Designing a minibinder against a chagasin family inhibitor

The target is the chagasin family peptidase inhibitor I42 from Calidithermus.

Target sequence: MSKVLTDADHDREVELRPGEELELRLKENPTTGYRWSLEAPDPALLQLLEDDFALAPGGAIGAGGERIFRFRAQAPGQLTLRLRHWQAWSGESSVERHFRLHLRVA

Starting binder sequence: SLKEIIEEMVEATLKVMEKNGYSPKEGKELLSKFIEWGQGDIILTYYKRAKKEKKPEILEKFMSEYIENYRKAQ

Backbone model:
Amino acid sequence: MSKVLTDADHDREVELRPGEELELRLKENPTTGYRWSLEAPDPALLQLLEDDFALAPGGAIGAGGERIFRFRAQAPGQLTLRLRHWQAWSGESSVERHFRLHLRVA
Amino acid sequence: SLKEIIEEMVEATLKVMEKNGYSPKEGKELLSKFIEWGQGDIILTYYKRAKKEKKPEILEKFMSEYIENYRKAQ
């Protein structure tokens, strides 16, 4: 069974069981140059399965879409999943938003 | 093949770079930077949509707007 979380779930505590999948969908309009980038979690606790961009249905260029991350919980433990929304051509100073989840695998 | 699709995407994107005023050399250099900055999957996604729908303007409009925003940030 997988849990699906979005931008609205920032800073939430989330419980997972080993083997359970987590899907995170964050809004992204790549025409602006901004994208969500993941701070890699310890793969012994949480395995990254997918990091892809999906266009909004209907395909309007300015509408953008979602950056989709999928993970699998591997072992009991706690971690903070961290992501940043930034513009690579402007560097670290362009970080305009952080997203985090407090994960407990039990 | 994934290699063939990526090569096709690069060719299509370079044509859009030329339409946006870049020489072939300048377009190649800028596209390489966009890919190094992690935008390759995004460009590929738009290329695949344009190809599936047989609407090349999907890629052209995305790249033109992306280039414009890049220029504004410089």
């Amino acid at each position: 069974m997988s849990k699906v979380l979005t931008d609205a779930d920032h800073d939430r505590e989330v419980e997972l069981r080993p083997g359970e999948e987590l899907e995170l969908r964050l809004k992204e309009n790549p025409t602006t140059g901004y994208r969500w980038s993941l701070e890699a979690p310890d793969p012994a606790l949480l395995q990254l399965l997918e990091d892809d961009f999906a266009l909004a249905p209907g395909g309007a260029i300015g509408a953008g879409g979602e950056r989709i991350f999928r993970f699998r919980a591997q072992a009991p433990g706690q971690l903070t999943l961290r992501l940043r929304h930034w513009q690579a051509w402007s560097g670290e100073s362009s970080v305009e938003r952080h997203f985090r989840l407090h994960l407990r695998v039990a | 093949s994934l290699k063939e699709i990526i090569e096709e995407m690069v060719e299509a994107t370079l044509k859009v770079m030329e339409k946006n005023g870049y020489s072939p050399k300048e377009g190649k250099e800028l596209l390489s930077k966009f890919i190094e900055w992690g935008q390759g999957d995004i460009i590929l996604t738009y290329y695949k949509r344009a190809k599936k729908e047989k609407k090349p303007e999907i890629l052209e409009k995305f790249m033109s707007e992306y280039i414009e925003n890049y220029r504004k940030a410089q």

Every structure here is computed, and every effect on binding is estimated from those models rather than measured.

What happens if we make the substitutions Y46I and R49Q, where the binder's Tyr46 and Arg49, both in helix 3, rest against the target's Leu55? The pair comes out ahead in the prediction and becomes the parent sequence, on which further changes are made. Ile46 and Gln49 both still meet Leu55, though the binder's Lys61 loosens against the target's Ile61. A compact hydrocarbon side chain may suit this leucine, but this step cannot separate the two substitutions.

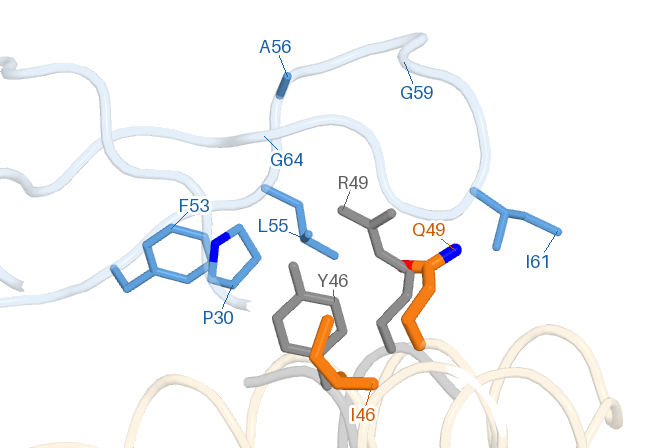
Y46I and R49Q near the target's Phe53, Leu55 and Ile61, with old side chains in gray, new ones in orange and target residues in blue. Here and below, any dashes link polar atoms that lie close in one sampled model; the text goes by what most predictions agree on, which may be fewer bonds.

How about D41W, E65Q, Y70F and A73W together? The binder's Asp41 forms a salt bridge with the target's Arg67 but sits near the like charge of Asp52, while in helix 4, Glu65 touches the target's Thr31, and Tyr70 and Ala73 its Trp89. This design is far less likely to bind, by the model, and is dropped. Trp41 spreads over the target's Arg35, Asp52, Phe53 and Arg67, and the other new residues keep their partners. Yet the salt bridge is gone, as are binder Gly38's hydrogen bond to Arg35 and binder Thr45's packing, so the added bulk may push helix 3 out of place.

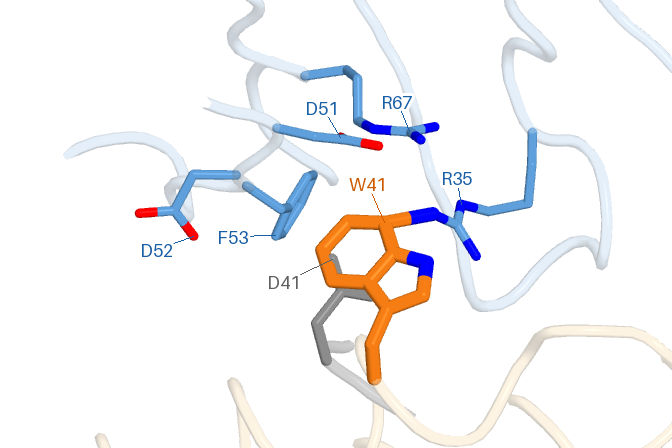
D41W among the target's Arg35, Asp51, Asp52, Phe53 and Arg67.

The binder's Tyr66 lies against the target's Thr31 and Trp89, so what follows when Y66F removes its hydroxyl? The substitution is predicted to improve binding and joins the parent sequence. Phe66 keeps both partners, and the binder's Asn69 now meets the target's Thr32, while Ala73 eases away from Trp89. Probably the ring does the useful work, and a polar hydroxyl is costly to bury here.

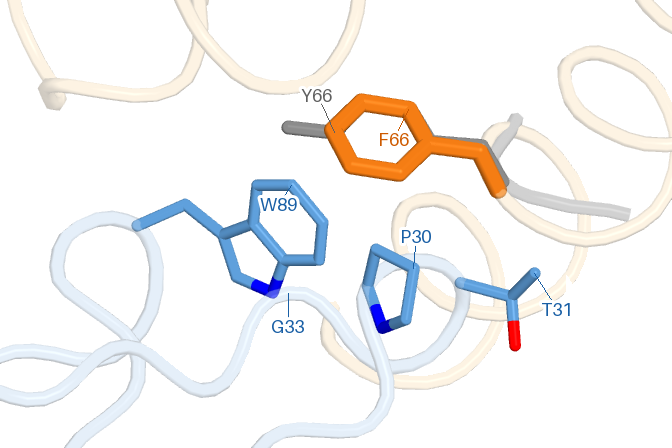
Y66F beside the target's Pro30, Thr31, Gly33 and Trp89.

Gln39, in binder helix 3, hydrogen bonds to the backbone of the target's Gly33. What does Q39F do? Predicted binding stays about level, and the parent sequence is retained. Phe39 lies against the target's Gly33, Arg35 and Trp89, so the new packing may roughly repay the lost hydrogen bond.

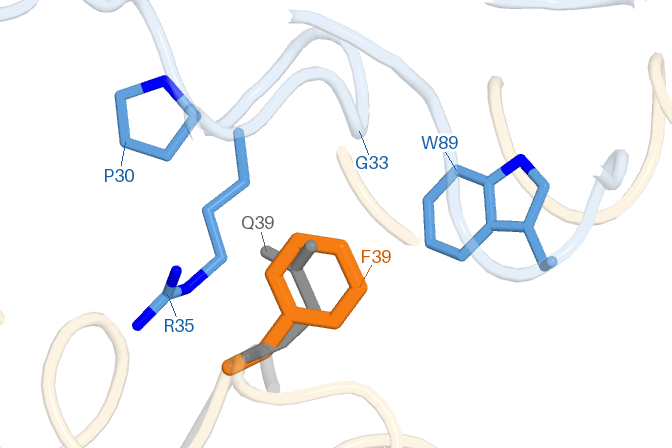
Q39F with the target's Pro30, Gly33, Arg35 and Trp89.

And K61S, which shortens a helix 4 lysine that only grazes the target's Ile61? By the model, this design is about as likely to bind as the parent sequence, which stands. Ser61 makes no lasting contact, suggesting that the lysine contributes little here.

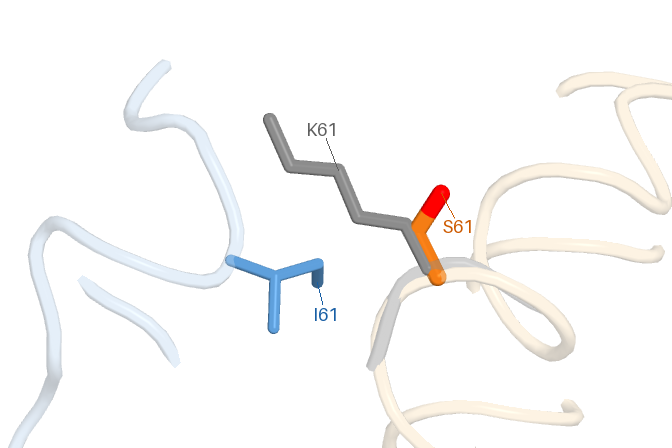
K61S opposite the target's Ile61.

What should we expect from F34H, E53R, K61Y and Y70R? The binder's Phe34, in helix 2, and Tyr70 both lean on the target's Trp89, Lys61 brushes its Ile61, and Glu53 has no regular partner. The combination comes out far behind in the prediction and is discarded. The model cannot place the binder with confidence, so there are no new contacts to read. One plausible cause is putting more polar side chains around Trp89.

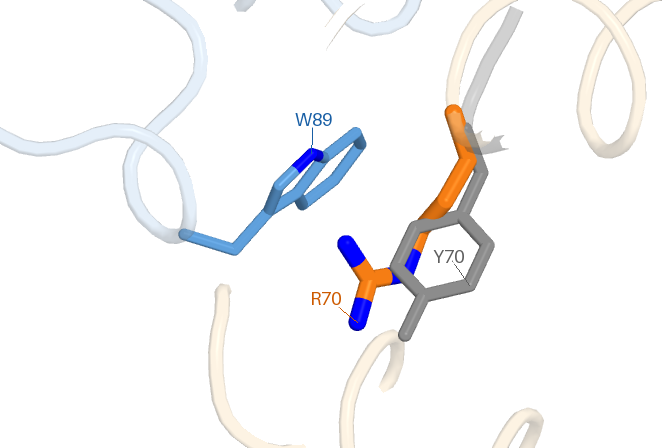
Y70R and the target's Trp89.

Suppose I46Y restores tyrosine where the binder's Ile46 touches the target's Leu55: which way does the design move? It is predicted to impair binding, so isoleucine stays. Tyr46 also touches Leu55, and the contacts do not explain the difference. The result does suggest that Y46I contributed to the first step's gain.

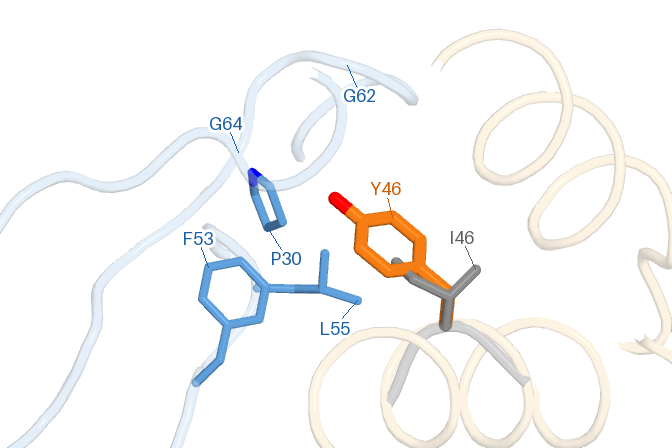
I46Y near the target's Pro30, Phe53 and Leu55.

What if I46Y comes with K61S, changing both the binder's contact with target Leu55 and its light touch on target Ile61? This pair is less likely to bind than the parent sequence, by the model, and is set aside. Tyr46 now reaches the target's Pro30 and Phe53 as well as Leu55, and Ser61 skims Ile61. Given the single substitutions, tyrosine is the likely cause, which shows that touching more of a target need not mean fitting it better.

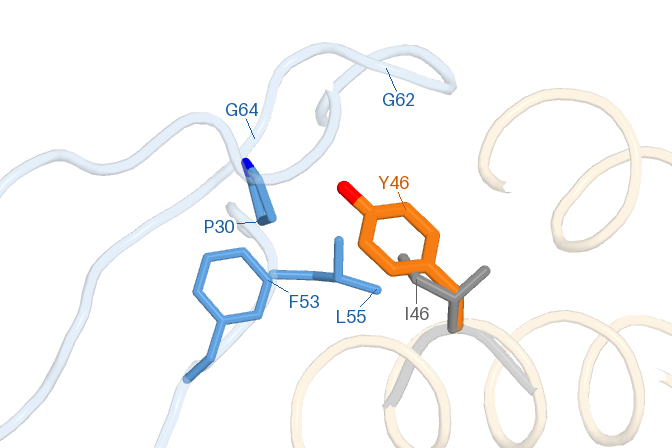
I46Y with the target's Pro30, Phe53, Leu55, Gly62 and Gly64.

Gly38, in the loop between binder helices 2 and 3, makes a backbone hydrogen bond to the target's Arg35. What happens when G38L gives it a side chain? The substitution is predicted to impair binding severely and is not kept. Leu38 touches the target's Pro30, but the bond to Arg35 disappears, along with binder Gln39's bond to target Gly33 and binder Phe34's contact with target Trp89. Glycine permits tight turns and close approach, and this loop probably needs one or both.

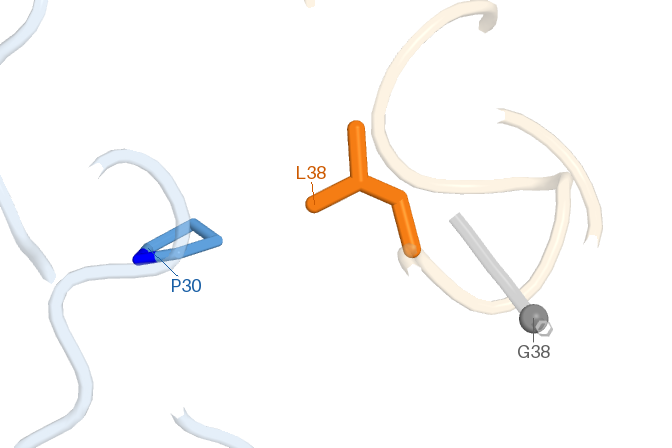
G38L near the target's Pro30, with the old binder laid onto the new pose.

How do I46K and F66I fare, replacing the binder's isoleucine on target Leu55 and its ring on target Thr31 and Trp89? They come out far behind in the prediction, leaving the parent sequence unchanged. Lys46 only skirts the target's Leu55, Gly62 and Ala63, and binder Thr45 loses target Phe53, although Ile66 keeps the ring's partners. A charge beside leucine could be responsible, as could a poorer fit without the flat ring.

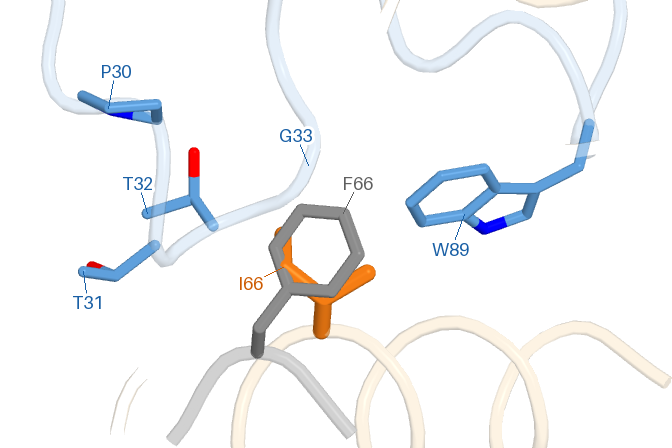
F66I beside the target's Pro30, Thr31, Thr32, Gly33 and Trp89.

The binder's Phe34 rests on the target's Trp89, which Ala73 scarcely reaches. What if F34G and A73I shift bulk from one position to the other? By the model, the result is much less likely to bind, and it is dropped. Ile73 does settle against Trp89, but Gly34 has no stable contact. The new packing apparently cannot replace the ring, and glycine may also weaken helix 2.

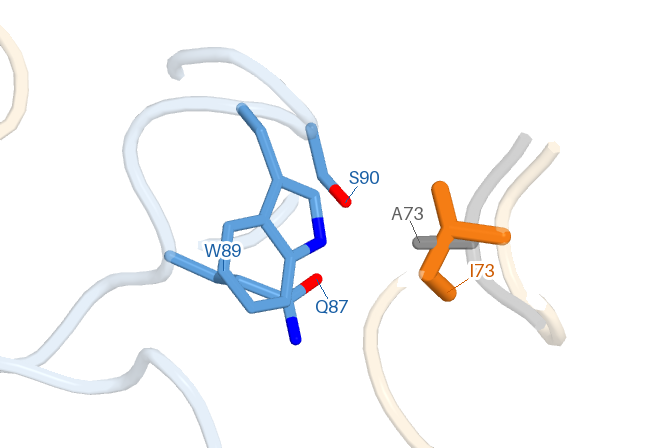
A73I facing the target's Gln87, Trp89 and Ser90.

Where do I46F, K61E, E65A and N69L take us? Beforehand, the binder's Ile46 touches target Leu55, Lys61 grazes target Ile61, Glu65 meets target Thr31, and Asn69 hydrogen bonds to that threonine's backbone while resting on Thr32. The set is predicted to impair binding greatly and is rejected. Phe46 extends to the target's Pro30 and Ile61, but Ala65 loses contact, Leu69 keeps only Thr32, and binder Phe66 leaves Thr31. Losing the hold on Thr31 is a reasonable explanation, though no single substitution can be blamed.

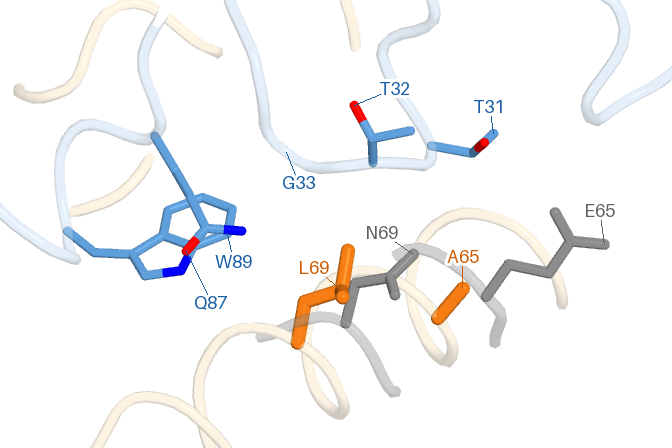
N69L and E65A near the target's Thr31, Thr32 and Gly33.

What of F66Y and Y70I, at two binder rings that touch the target's Trp89, with Phe66 also on its Thr31? The prediction puts this design far behind, so the parent sequence remains. Both new residues keep those partners, but binder Phe34 loses Trp89, Gln39 loses its bond to target Gly33, and Asn69 leaves target Thr32. The hydroxyl at 66 was already disfavored, and removing the ring at 70 may further unsettle the cluster.

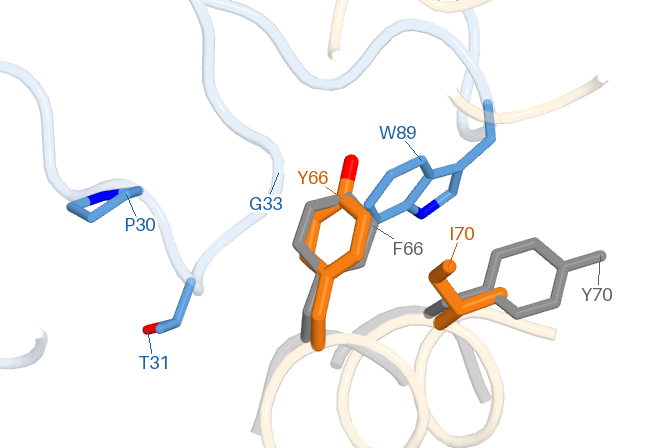
F66Y and Y70I with the target's Pro30, Thr31, Gly33 and Trp89.

How does the model treat F34Q, I42V, I58R and Y70L? The binder's Phe34 and Tyr70 contact target Trp89, Ile42 sits on target Pro30 and Phe53, and Ile58 brushes target Ala60 and Ile61. It finds this design less likely to bind, and none of the four is kept. Val42 and Leu70 retain their partners, Arg58 makes only glancing contacts, and Gln34 lets go of Trp89. Thinner packing around that tryptophan is again a possible cause.

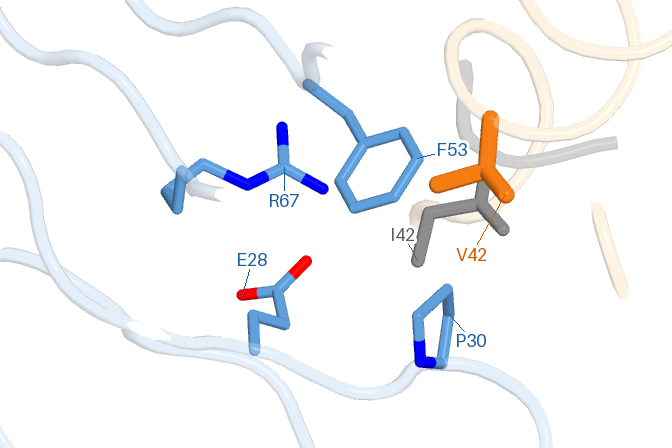
I42V among the target's Glu28, Pro30, Phe53 and Arg67.

What comes of K25E, a charge reversal at a helix 2 lysine with no consistent target contact? It comes out about even in the prediction and is not adopted. Glu25 finds no partner either, so the charge here probably matters little to the interface.

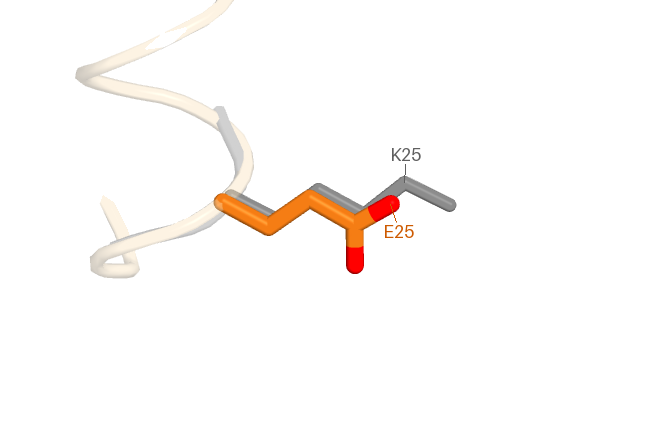
K25E, with no target residue close enough to be drawn.

Now take Q39F, I42A, I46Y and Y47F, all in binder helix 3. Gln39 bonds to the target's Gly33, Ile42 touches its Pro30 and Phe53, Ile46 touches its Leu55, and Tyr47 has no lasting contact, so what is the net effect? The combination is predicted to improve binding and becomes the parent sequence. Phe39 covers the target's Gly33, Arg35 and Trp89, Ala42 still meets Pro30 and Phe53, Tyr46 lies on Phe53 and Leu55, and Phe47 stays out of contact. Recall that Q39F alone changed little and I46Y alone fell behind. Perhaps the smaller Ala42 makes room for the rings on either side, although no variant isolates it or Y47F.

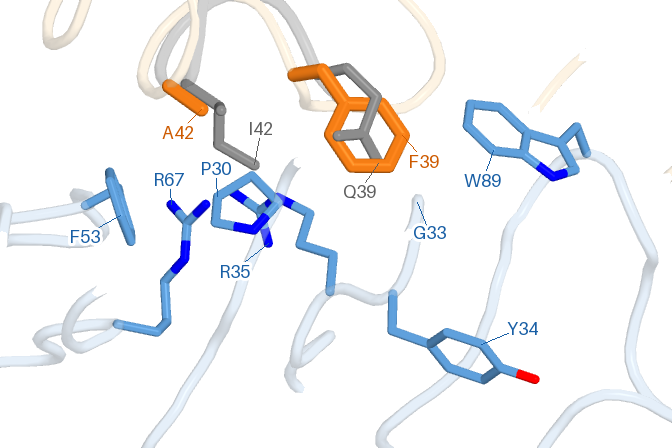
Q39F and I42A near the target's Pro30, Gly33, Arg35, Phe53 and Trp89.

With the binder's Tyr46 on target Phe53 and Leu55, and its Phe62 on target Pro30 and Thr31, what do Y46E and F62H bring? The design is far less likely to bind, by the model, and is discarded. Glu46 shifts to the target's Ile61 and bonds to the backbone of its Gly62, while His62 bonds to Thr31 but leaves Pro30. Binder Asp41 also loses a salt bridge to target Arg35. The new hydrogen bonds seem a poor exchange for aromatic packing on nonpolar surfaces.

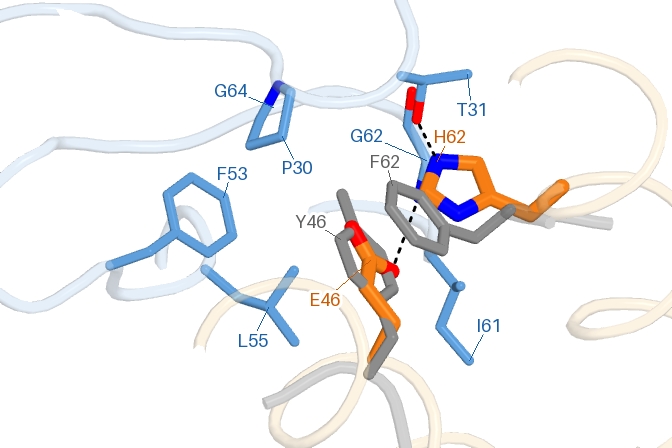
Y46E and F62H with the target's Pro30, Thr31, Phe53, Leu55, Ile61 and Gly62.

What about F34Y, I58M, N69Q and Y70W, each within its chemical family? The binder's Phe34 and Tyr70 touch target Trp89, Ile58 touches target Ile61, and Asn69 bonds to the backbone of target Thr31 while meeting Thr32. This step comes out behind in the prediction and is not kept. Each new residue preserves the packing partner, but Gln69 lacks the hydrogen bond. Its extra methylene may misplace the amide, though the other substitutions could contribute.

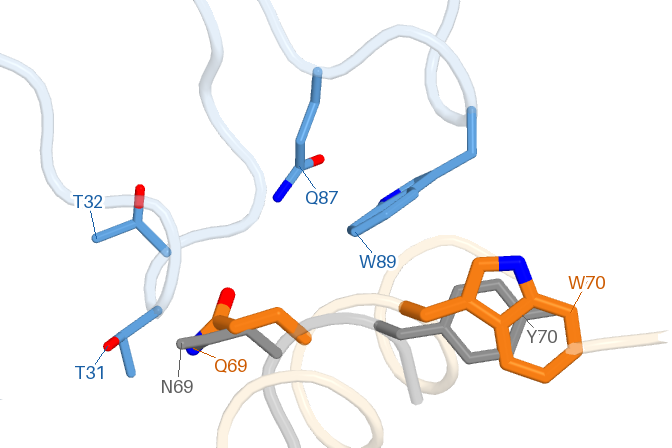
N69Q and Y70W beside the target's Thr31, Thr32, Gln87 and Trp89.

The best design overall is therefore the parent sequence formed by Q39F, I42A, I46Y and Y47F, which comes out far ahead of the start in the prediction. It differs from the start by Q39F, I42A, Y47F, R49Q and Y66F, position 46 having returned to tyrosine.

Final binder sequence: SLKEIIEEMVEATLKVMEKNGYSPKEGKELLSKFIEWGFGDAILTYFKQAKKEKKPEILEKFMSEFIENYRKAQ

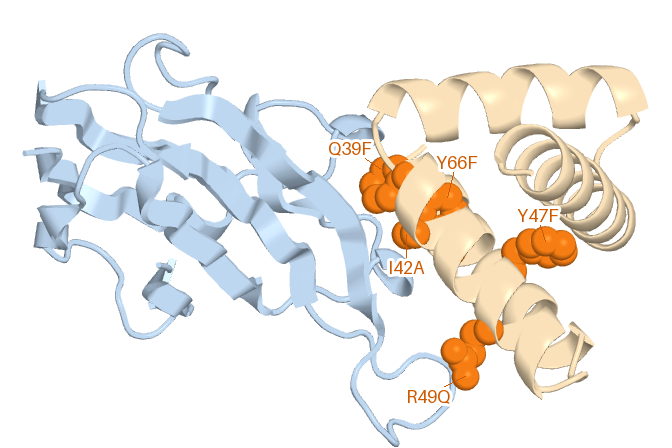
The whole final complex, with the target in pale blue, the binder in pale orange and side chains that differ from the start as orange spheres.

So what does this target want from a binder? The predictions favor aromatic rings around its Trp89, supplied by the binder's Phe34, Trp37, Phe39, Phe66 and Tyr70, with phenylalanine preferred over tyrosine at 66. They also favor largely nonpolar cover for the target's Pro30, Phe53 and Leu55, from binder positions 42, 45, 46 and 62. These are best chosen together: isoleucine beats tyrosine at 46 alongside Gln39 and Ile42, yet the best design has Tyr46 alongside Phe39 and Ala42.

The favored designs also keep well-placed polar links: binder Gly38 to target Arg35, Asp41 to target Arg35 and Arg67, and Thr45 and Asn69 to the backbones of target Phe53 and Thr31, respectively. Positions 25 and 61 appear more tolerant. The predictions argue against a bulky residue at 38 and, less directly because the substitutions came in groups, against bulk at 41, charge at 46, loss of the hydrogen bond at 69, and trading the interface's aromatic rings for small, polar or aliphatic side chains.